# Editing a nanobody against lactoylglutathione lyase

Target, lactoylglutathione lyase: MLNLNSVMIGTKQLKALGAFYEKVLGKPADMFDAENGFFGWQVGSGYFSVLEHSEMGGKAKDPGRVMLNFETPQVKEEFERIKALGAAVIRAPYEMGGGWIATLADPDGNYFQLVTPMP

Starting nanobody: EVQLVESGGGLVQPGGSLTLSCAASGSIGMILISAWYRQAPGKKRELVAGINIFGRTKYADSVKGRFTISRDNAKNSVYLQMNSLRAEDTAVYYCAVAVLNGTFTTHWGQGTLVTVSS

Here is the predicted structure of the unmutated complex.
């Protein structure tokens, strides 16, 4: 049996990306090490981290290949808040399967989504 | 629980070399960062070198070109090769690891003394 424990994102712009996710997640990182280039959060039951990676320059070639889904009952409201933080809009909120989905991109161009919690 | 054991410290002449080792044991989890810090008498502890899970390294300006951090994931060990040692490198050197093992934690070794004396 497998459990998806964590996701790690490598970046060449740690300060920008870490600060972005602190604002998106609405809390400071649970572990932060500026000297060694690390931000880490517990997000629900899993872990999300951003680390410096000297070879992860530029934007993802196929940014929609892997997308993180963040659940919120307030997709439209969170979309507007996160758009105001400077996230690129990939797809504005739309209905699907009785819930809402929106797609945005972080400062590295990685796509992520806001999704209504599934029953 | 993680335990860190440093070794390789000692007395060396200026211009000499030492290799510090740090072996991690116990239930380690995922090592996100391994680092060496040092503290000279009367000074604050400072980062000497770090290496993260992606292999990205960072060095204090005072040691660039002279010190090299490396790791052996099979042995859960991190190393600091110190070349061209100077009196200013005299300090207690500490190994530290940041890990994810149920939560984010940082573990520290007890330190190993390096003395560079002419």
């Amino acid at each position: 049996m497998l459990n998806l424990n964590s996701v790690m994102i490598g970046t060449k712009q740690l300060k920008a990306l870490g600060a972005f996710y602190e604002k998106v997640l609405g809390k400071p990182a649970d572990m932060f090490d500026a000297e060694n280039g690390f931000f880490g959060w517990q997000v629900g039951s899993g872990y999300f981290s951003v680390l410096e990676h000297s070879e992860m320059g530029g934007k993802a070639k196929d940014p929609g290949r892997v997308m993180l889904n963040f659940e919120t009952p307030q997709v439209k409201e969170e979309f507007e808040r996160i758009k105001a933080l400077g996230a690129a809009v990939i797809r504005a909120p739309y209905e699907m399967g009785g819930g809402w989905i929106a797609t945005l991109a972080d400062p590295d161009g990685n796509y992520f989504q806001l999704v209504t919690p599934m029953p | 629980e993680v335990q860190l054991v440093e070794s390789g410290g000692g007395l060396v002449q200026p211009g000499g070399s030492l290799t510090l080792s740090c072996a991690a044991s116990g239930s380690i989890g995922m090592i996100l960062i391994s680092a060496w810090y040092r503290q000279a008498p009367g000074k604050k502890r400072e980062l000497v070198a770090g290496i993260n899970i992606f292999g990205r390294t960072k060095y204090a300006d005072s040691v660039k070109g002279r010190f090299t951090i490396s790791r052996d994931n099979a042995k859960n060990s991190v190393y600091l090769q110190m070349n061209s040692l100077r009196a200013e490198d005299t300090a207690v050197y500490y190994c530290a690891v940041a890990v994810l093992n149920g939560t984010f934690t940082t573990h520290w070794g007890q330190g190993t003394l390096v003395t560079v004396s002419s």

All structures and outcomes here were computed, not measured.

## 1. A35H

Versus the parent, here the starting nanobody, A35H was predicted to bind worse. The binder's A35, in CDR1, had only grazed target N36, and the variant could not be placed reliably on the target. Histidine's ring may have needed more room than this site offered, and alanine stayed.

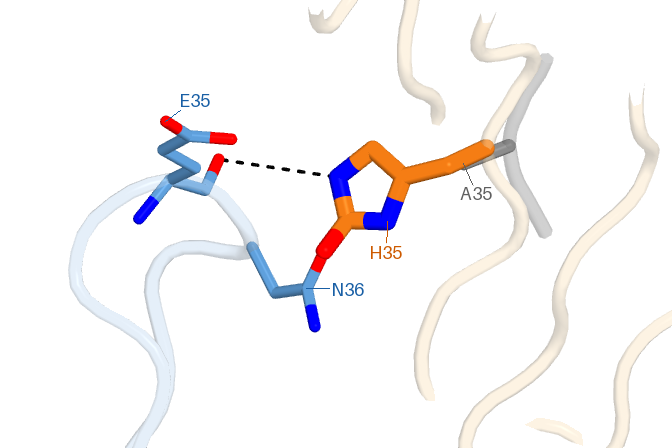
A35H near target E35 and N36, with the old side chain in gray, the new one in orange and target residues in blue. Throughout, dashed lines are the polar contacts of just the one model drawn; a bond that most other predictions lack is treated as absent in the text.

## 2. L100N

L100N likely made the nanobody a looser binder than the parent, according to the prediction. In CDR3, L100 had rested against target Y47, whereas the variant's placement was uncertain. A polar amide was probably a poorer partner for the aromatic ring, and leucine was kept.

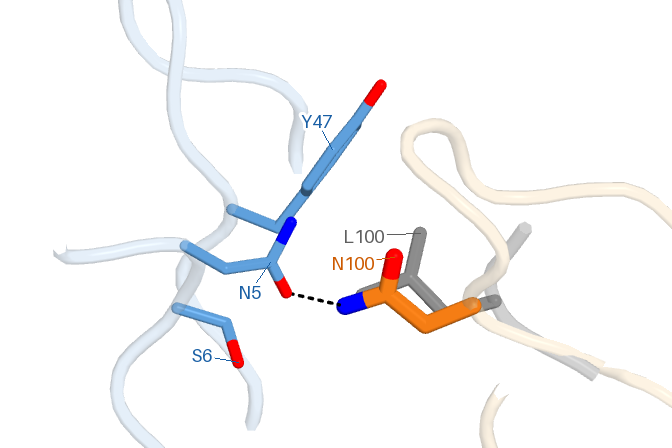
L100N beside target N5, S6 and Y47.

## 3. K58I

For K58I, predicted binding was far lower than the parent's. The CDR2 lysine had hydrogen-bonded to the backbone of target E35. No dependable arrangement emerged for the variant, but isoleucine's shorter, branched side chain cannot donate a hydrogen bond, which may explain the drop. The edit was discarded.

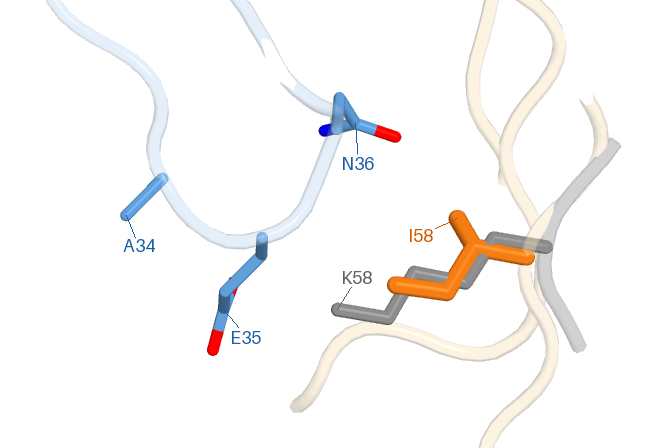
K58I with target A34, E35 and N36.

## 4. T103W

T103W was expected to weaken binding greatly. The parent's T103, in CDR3, had only brushed target Y47, and the variant's fit was unresolved. Light contact need not mean spare room, and the large indole may have crowded the loop. The parent was unchanged.

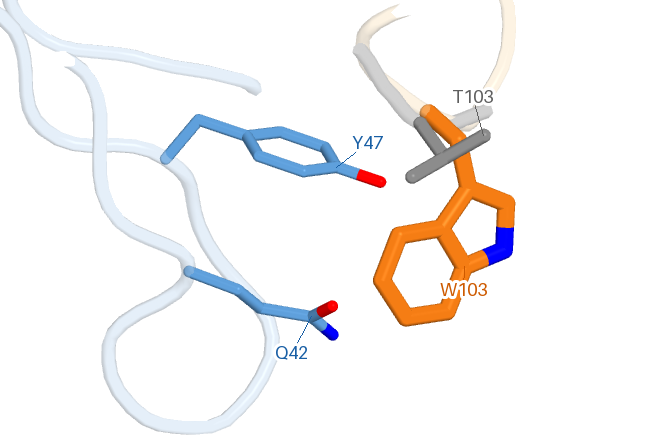
T103W near target Q42 and Y47.

## 5. L100M

If L100M was introduced, binding was predicted to weaken. Whether methionine preserved the CDR3 contact with target Y47 was unclear, since the modelled complex was unreliable. Both a polar and a hydrophobic replacement had now fallen short, suggesting that leucine's branched shape mattered too. Leucine again stayed.

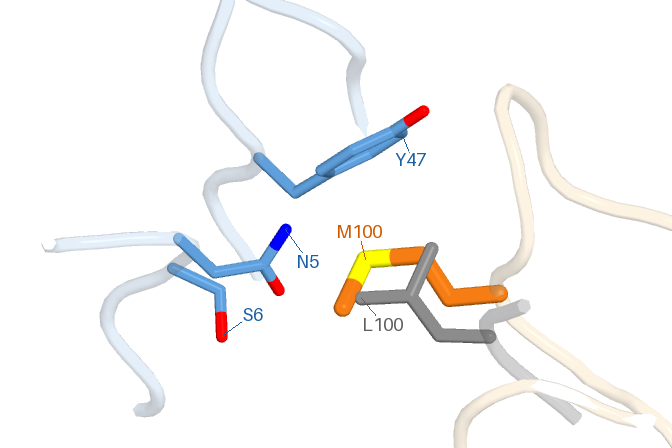
L100M alongside target N5, S6 and Y47.

## 6. F104Y

Versus the parent, F104Y was predicted to bind about equally well. In CDR3, F104 had nestled among target M31, F38, G40, W41 and Y47. Tyrosine kept all but the M31 contact and hydrogen-bonded to the backbone of target F48, while binder K58 gained contact with target N36. These changes may have cancelled out, partly because burying a hydroxyl costs it bonds with water. Phenylalanine was retained.

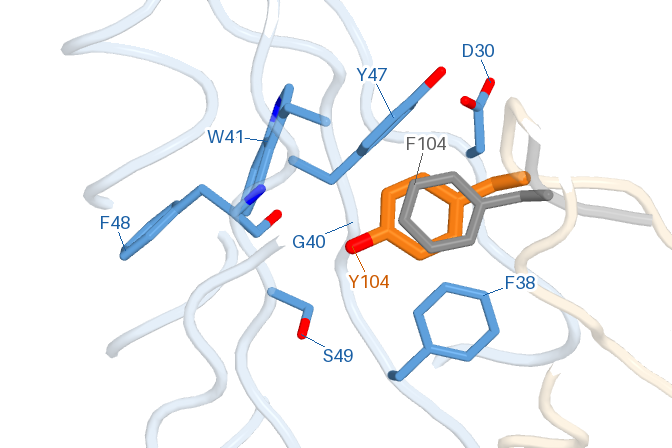
F104Y among target residues including F38, G40, W41, Y47 and F48.

## 7. F104T

F104T made the nanobody, as modelled, a much looser binder than the parent. The variant had no trustworthy placement and was dropped. Threonine was probably too small to cover the target surface around F38, W41 and Y47, which both aromatic side chains had spanned.

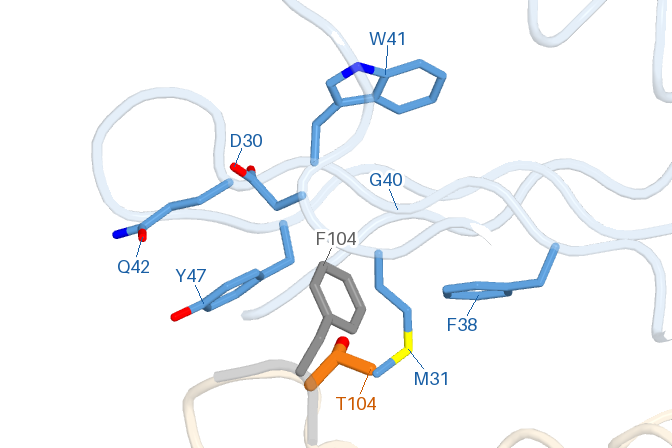
F104T laid onto the parent's pose, with target residues including M31, F38, W41 and Y47.

## 8. T103G

For T103G, computed binding was higher than the parent's. Where threonine had scarcely met target Y47, glycine formed a hydrogen bond to it through its own backbone. Removing the side chain plausibly let CDR3 bend or approach more closely, consistent with tryptophan's poor showing here. This variant became the parent.

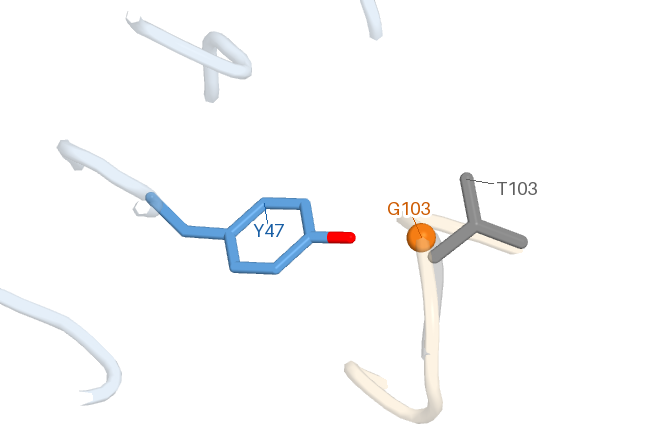
T103G next to target Y47.

## 9. F54Q

F54Q was expected to weaken binding relative to the new parent. The CDR2 phenylalanine had lain against target G10, L51 and H53. Glutamine kept the L51 contact and hydrogen-bonded to H53 but lost G10, and binder M30 lost its packing against target M8. The polar bond apparently did not repay the missing nonpolar contact, and F54 stayed.

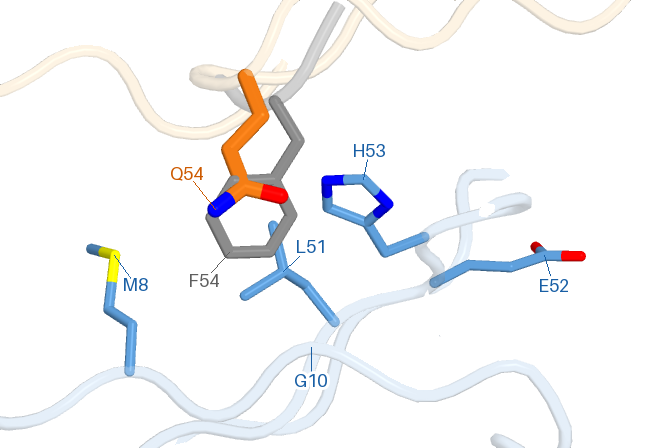
F54Q with target M8, G10, L51, E52 and H53.

## 10. M30I

With M30I introduced, predicted binding stayed about the same. In CDR1, M30 had leaned on target M8, whereas isoleucine only skimmed target N5 and M8. That packing therefore seemed to contribute little. The edit was not carried forward.

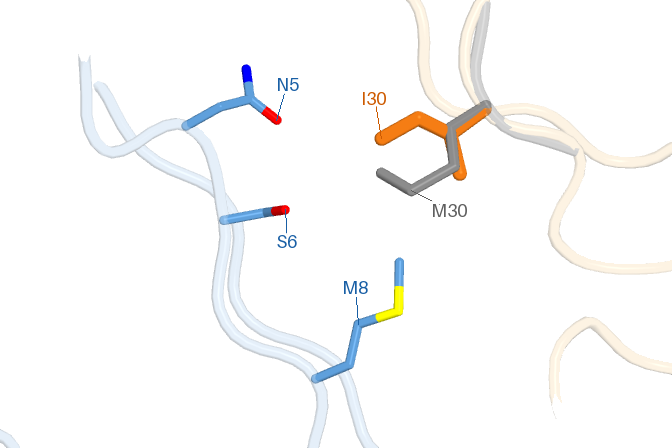
M30I near target N5, S6 and M8.

## 11. F54N

Versus the parent, F54N was predicted to bind far worse. The variant's contacts could not be assigned with confidence. Polar like glutamine but shorter, asparagine was presumably even less able to replace the ring against target G10, L51 and H53. Phenylalanine remained.

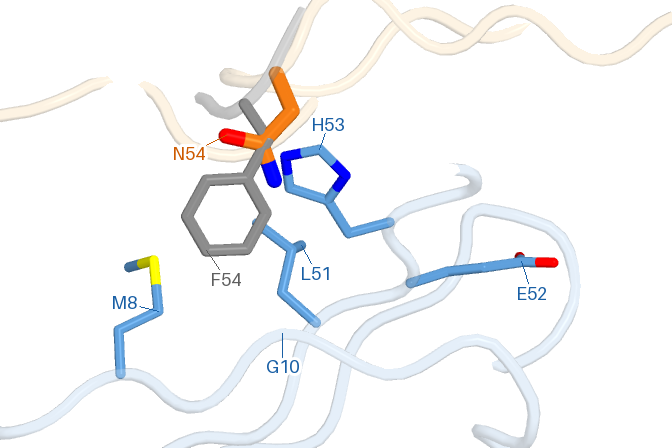
F54N beside target M8, G10, L51, E52 and H53.

## 12. N52K

N52K likely made the nanobody a looser binder than the parent, as computed. In CDR2, N52 had hydrogen-bonded to the backbone of target E52. Lysine instead lay against that residue and bonded to the backbone of target N36. Binder R56 gained packing and a salt bridge with target E55, but binder F54 lost target G10 and H53. The longer side chain may have shifted the loop, costing more in aromatic packing than it gained. The edit was set aside.

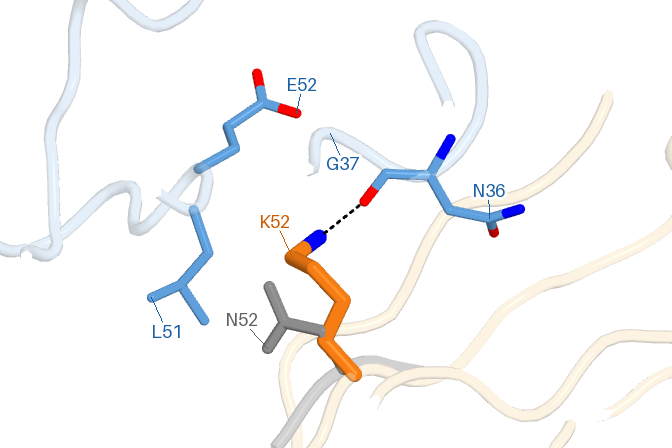
N52K among target N36, G37, L51 and E52.

## 13. R56T

For R56T, predicted binding was higher than the parent's. The CDR2 arginine had rested on target E52, though without the salt bridge seen in the starting design. Threonine kept that packing and added a hydrogen bond to the backbone of target S54. Its short side chain may also have lost less freedom on binding. The new parent carried R56T/T103G.

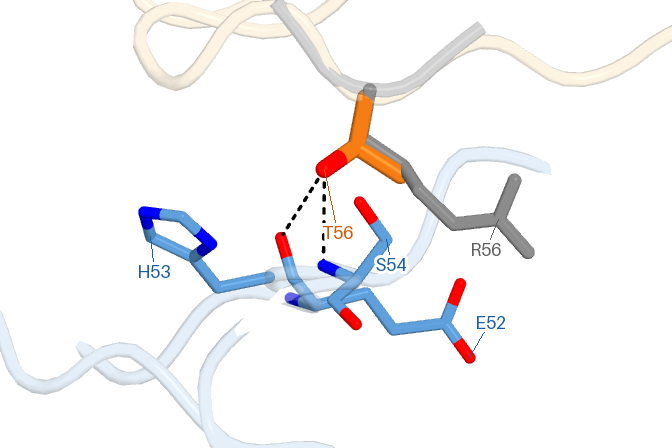
R56T alongside target E52, H53 and S54.

## 14. L32F

L32F was expected to leave binding roughly as it was. In CDR1, L32 had contacted target F38, and phenylalanine reached target M8 and L51 as well. However, the backbone of binder G102 lost its hydrogen bond to target Y47, so a gain in one loop may have been offset in another. Leucine was kept.

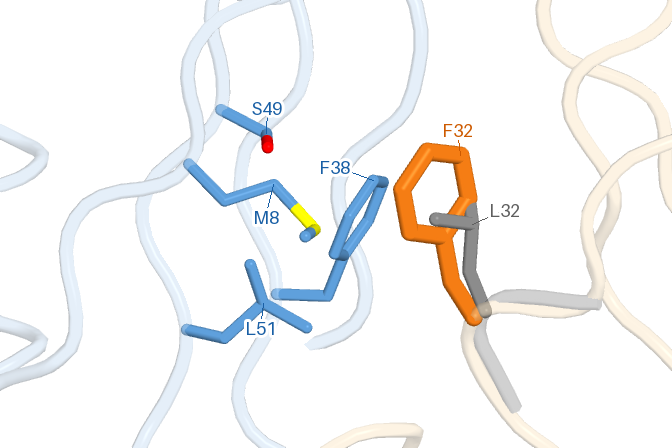
L32F with target M8, F38, S49 and L51.

## 15. M30D

If M30D was introduced, modelled binding stayed about the same. In this parent, M30 only grazed target S6 and M8, and aspartate made no lasting contact. Together with the isoleucine variant, this suggested a peripheral CDR1 position that tolerated even a charge. Methionine remained.

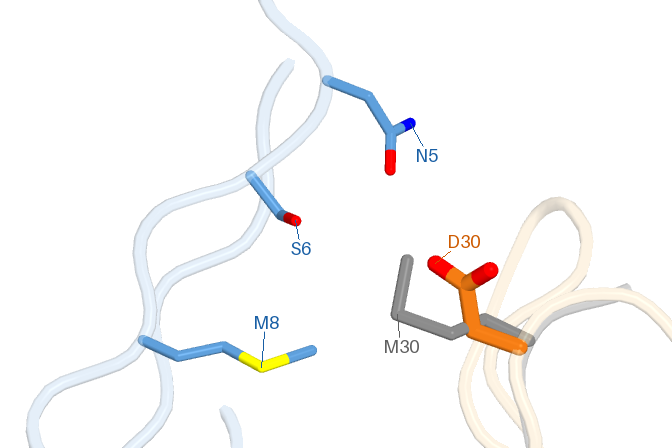
M30D beside target N5, S6 and M8.

## 16. A98L

Versus the parent, A98L was predicted to bind better. The CDR3 alanine had touched target M31, and leucine kept that contact while extending to target F38. It probably filled a hydrophobic gap beside a ring already contacted by binder L32, I33 and F104. The edit was kept.

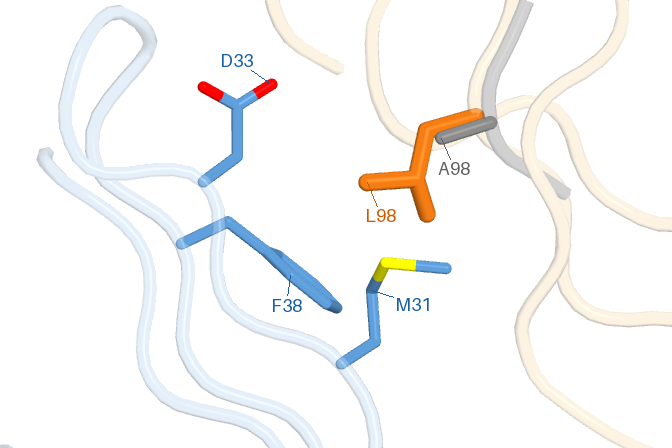
A98L near target M31, D33 and F38.

## The resulting design

The best design carried R56T/A98L/T103G. It was predicted to bind far better than the start, with a confidently modelled interface.

Final nanobody: EVQLVESGGGLVQPGGSLTLSCAASGSIGMILISAWYRQAPGKKRELVAGINIFGTTKYADSVKGRFTISRDNAKNSVYLQMNSLRAEDTAVYYCAVLVLNGGFTTHWGQGTLVTVSS

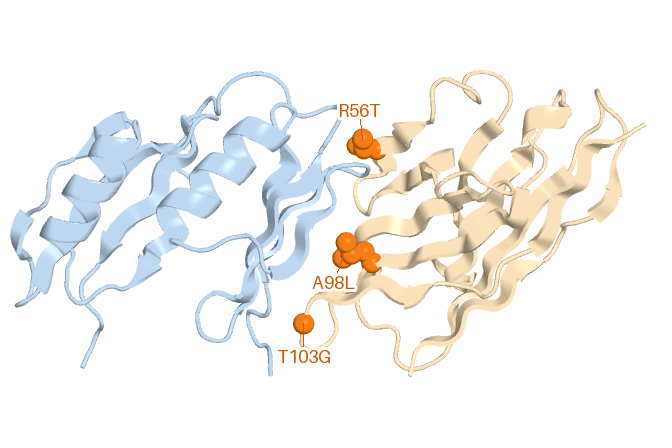
The whole final complex, with the target in pale blue, the binder in pale orange and side chains that differ from the start as orange spheres.

## What this target wants from a binder

The predictions favored well-fitted hydrophobic side chains on the target's strands. These were an aromatic ring at binder position 104 against target F38, G40, W41 and Y47, and phenylalanine at binder position 54 against target G10, L51 and nearby H53. Leucine suited binder position 98, beside target M31 and F38, and binder position 100, beside target Y47.

Around this core, they favored hydrogen bonds involving backbone: binder N52 and T56 to target E52 and S54, respectively, and binder G103 to target Y47. Lysine was strongly preferred to isoleucine at binder position 58, where it ended in a salt bridge with target E52.

The predictions argued against bulk at binder positions 35 and 103, lysine at 52, methionine at 100, and smaller polar residues at 54, 100 and 104. Binder positions 30 and 32 tolerated the edits tried without benefit. A new contact was best judged alongside whatever the rest of the interface lost.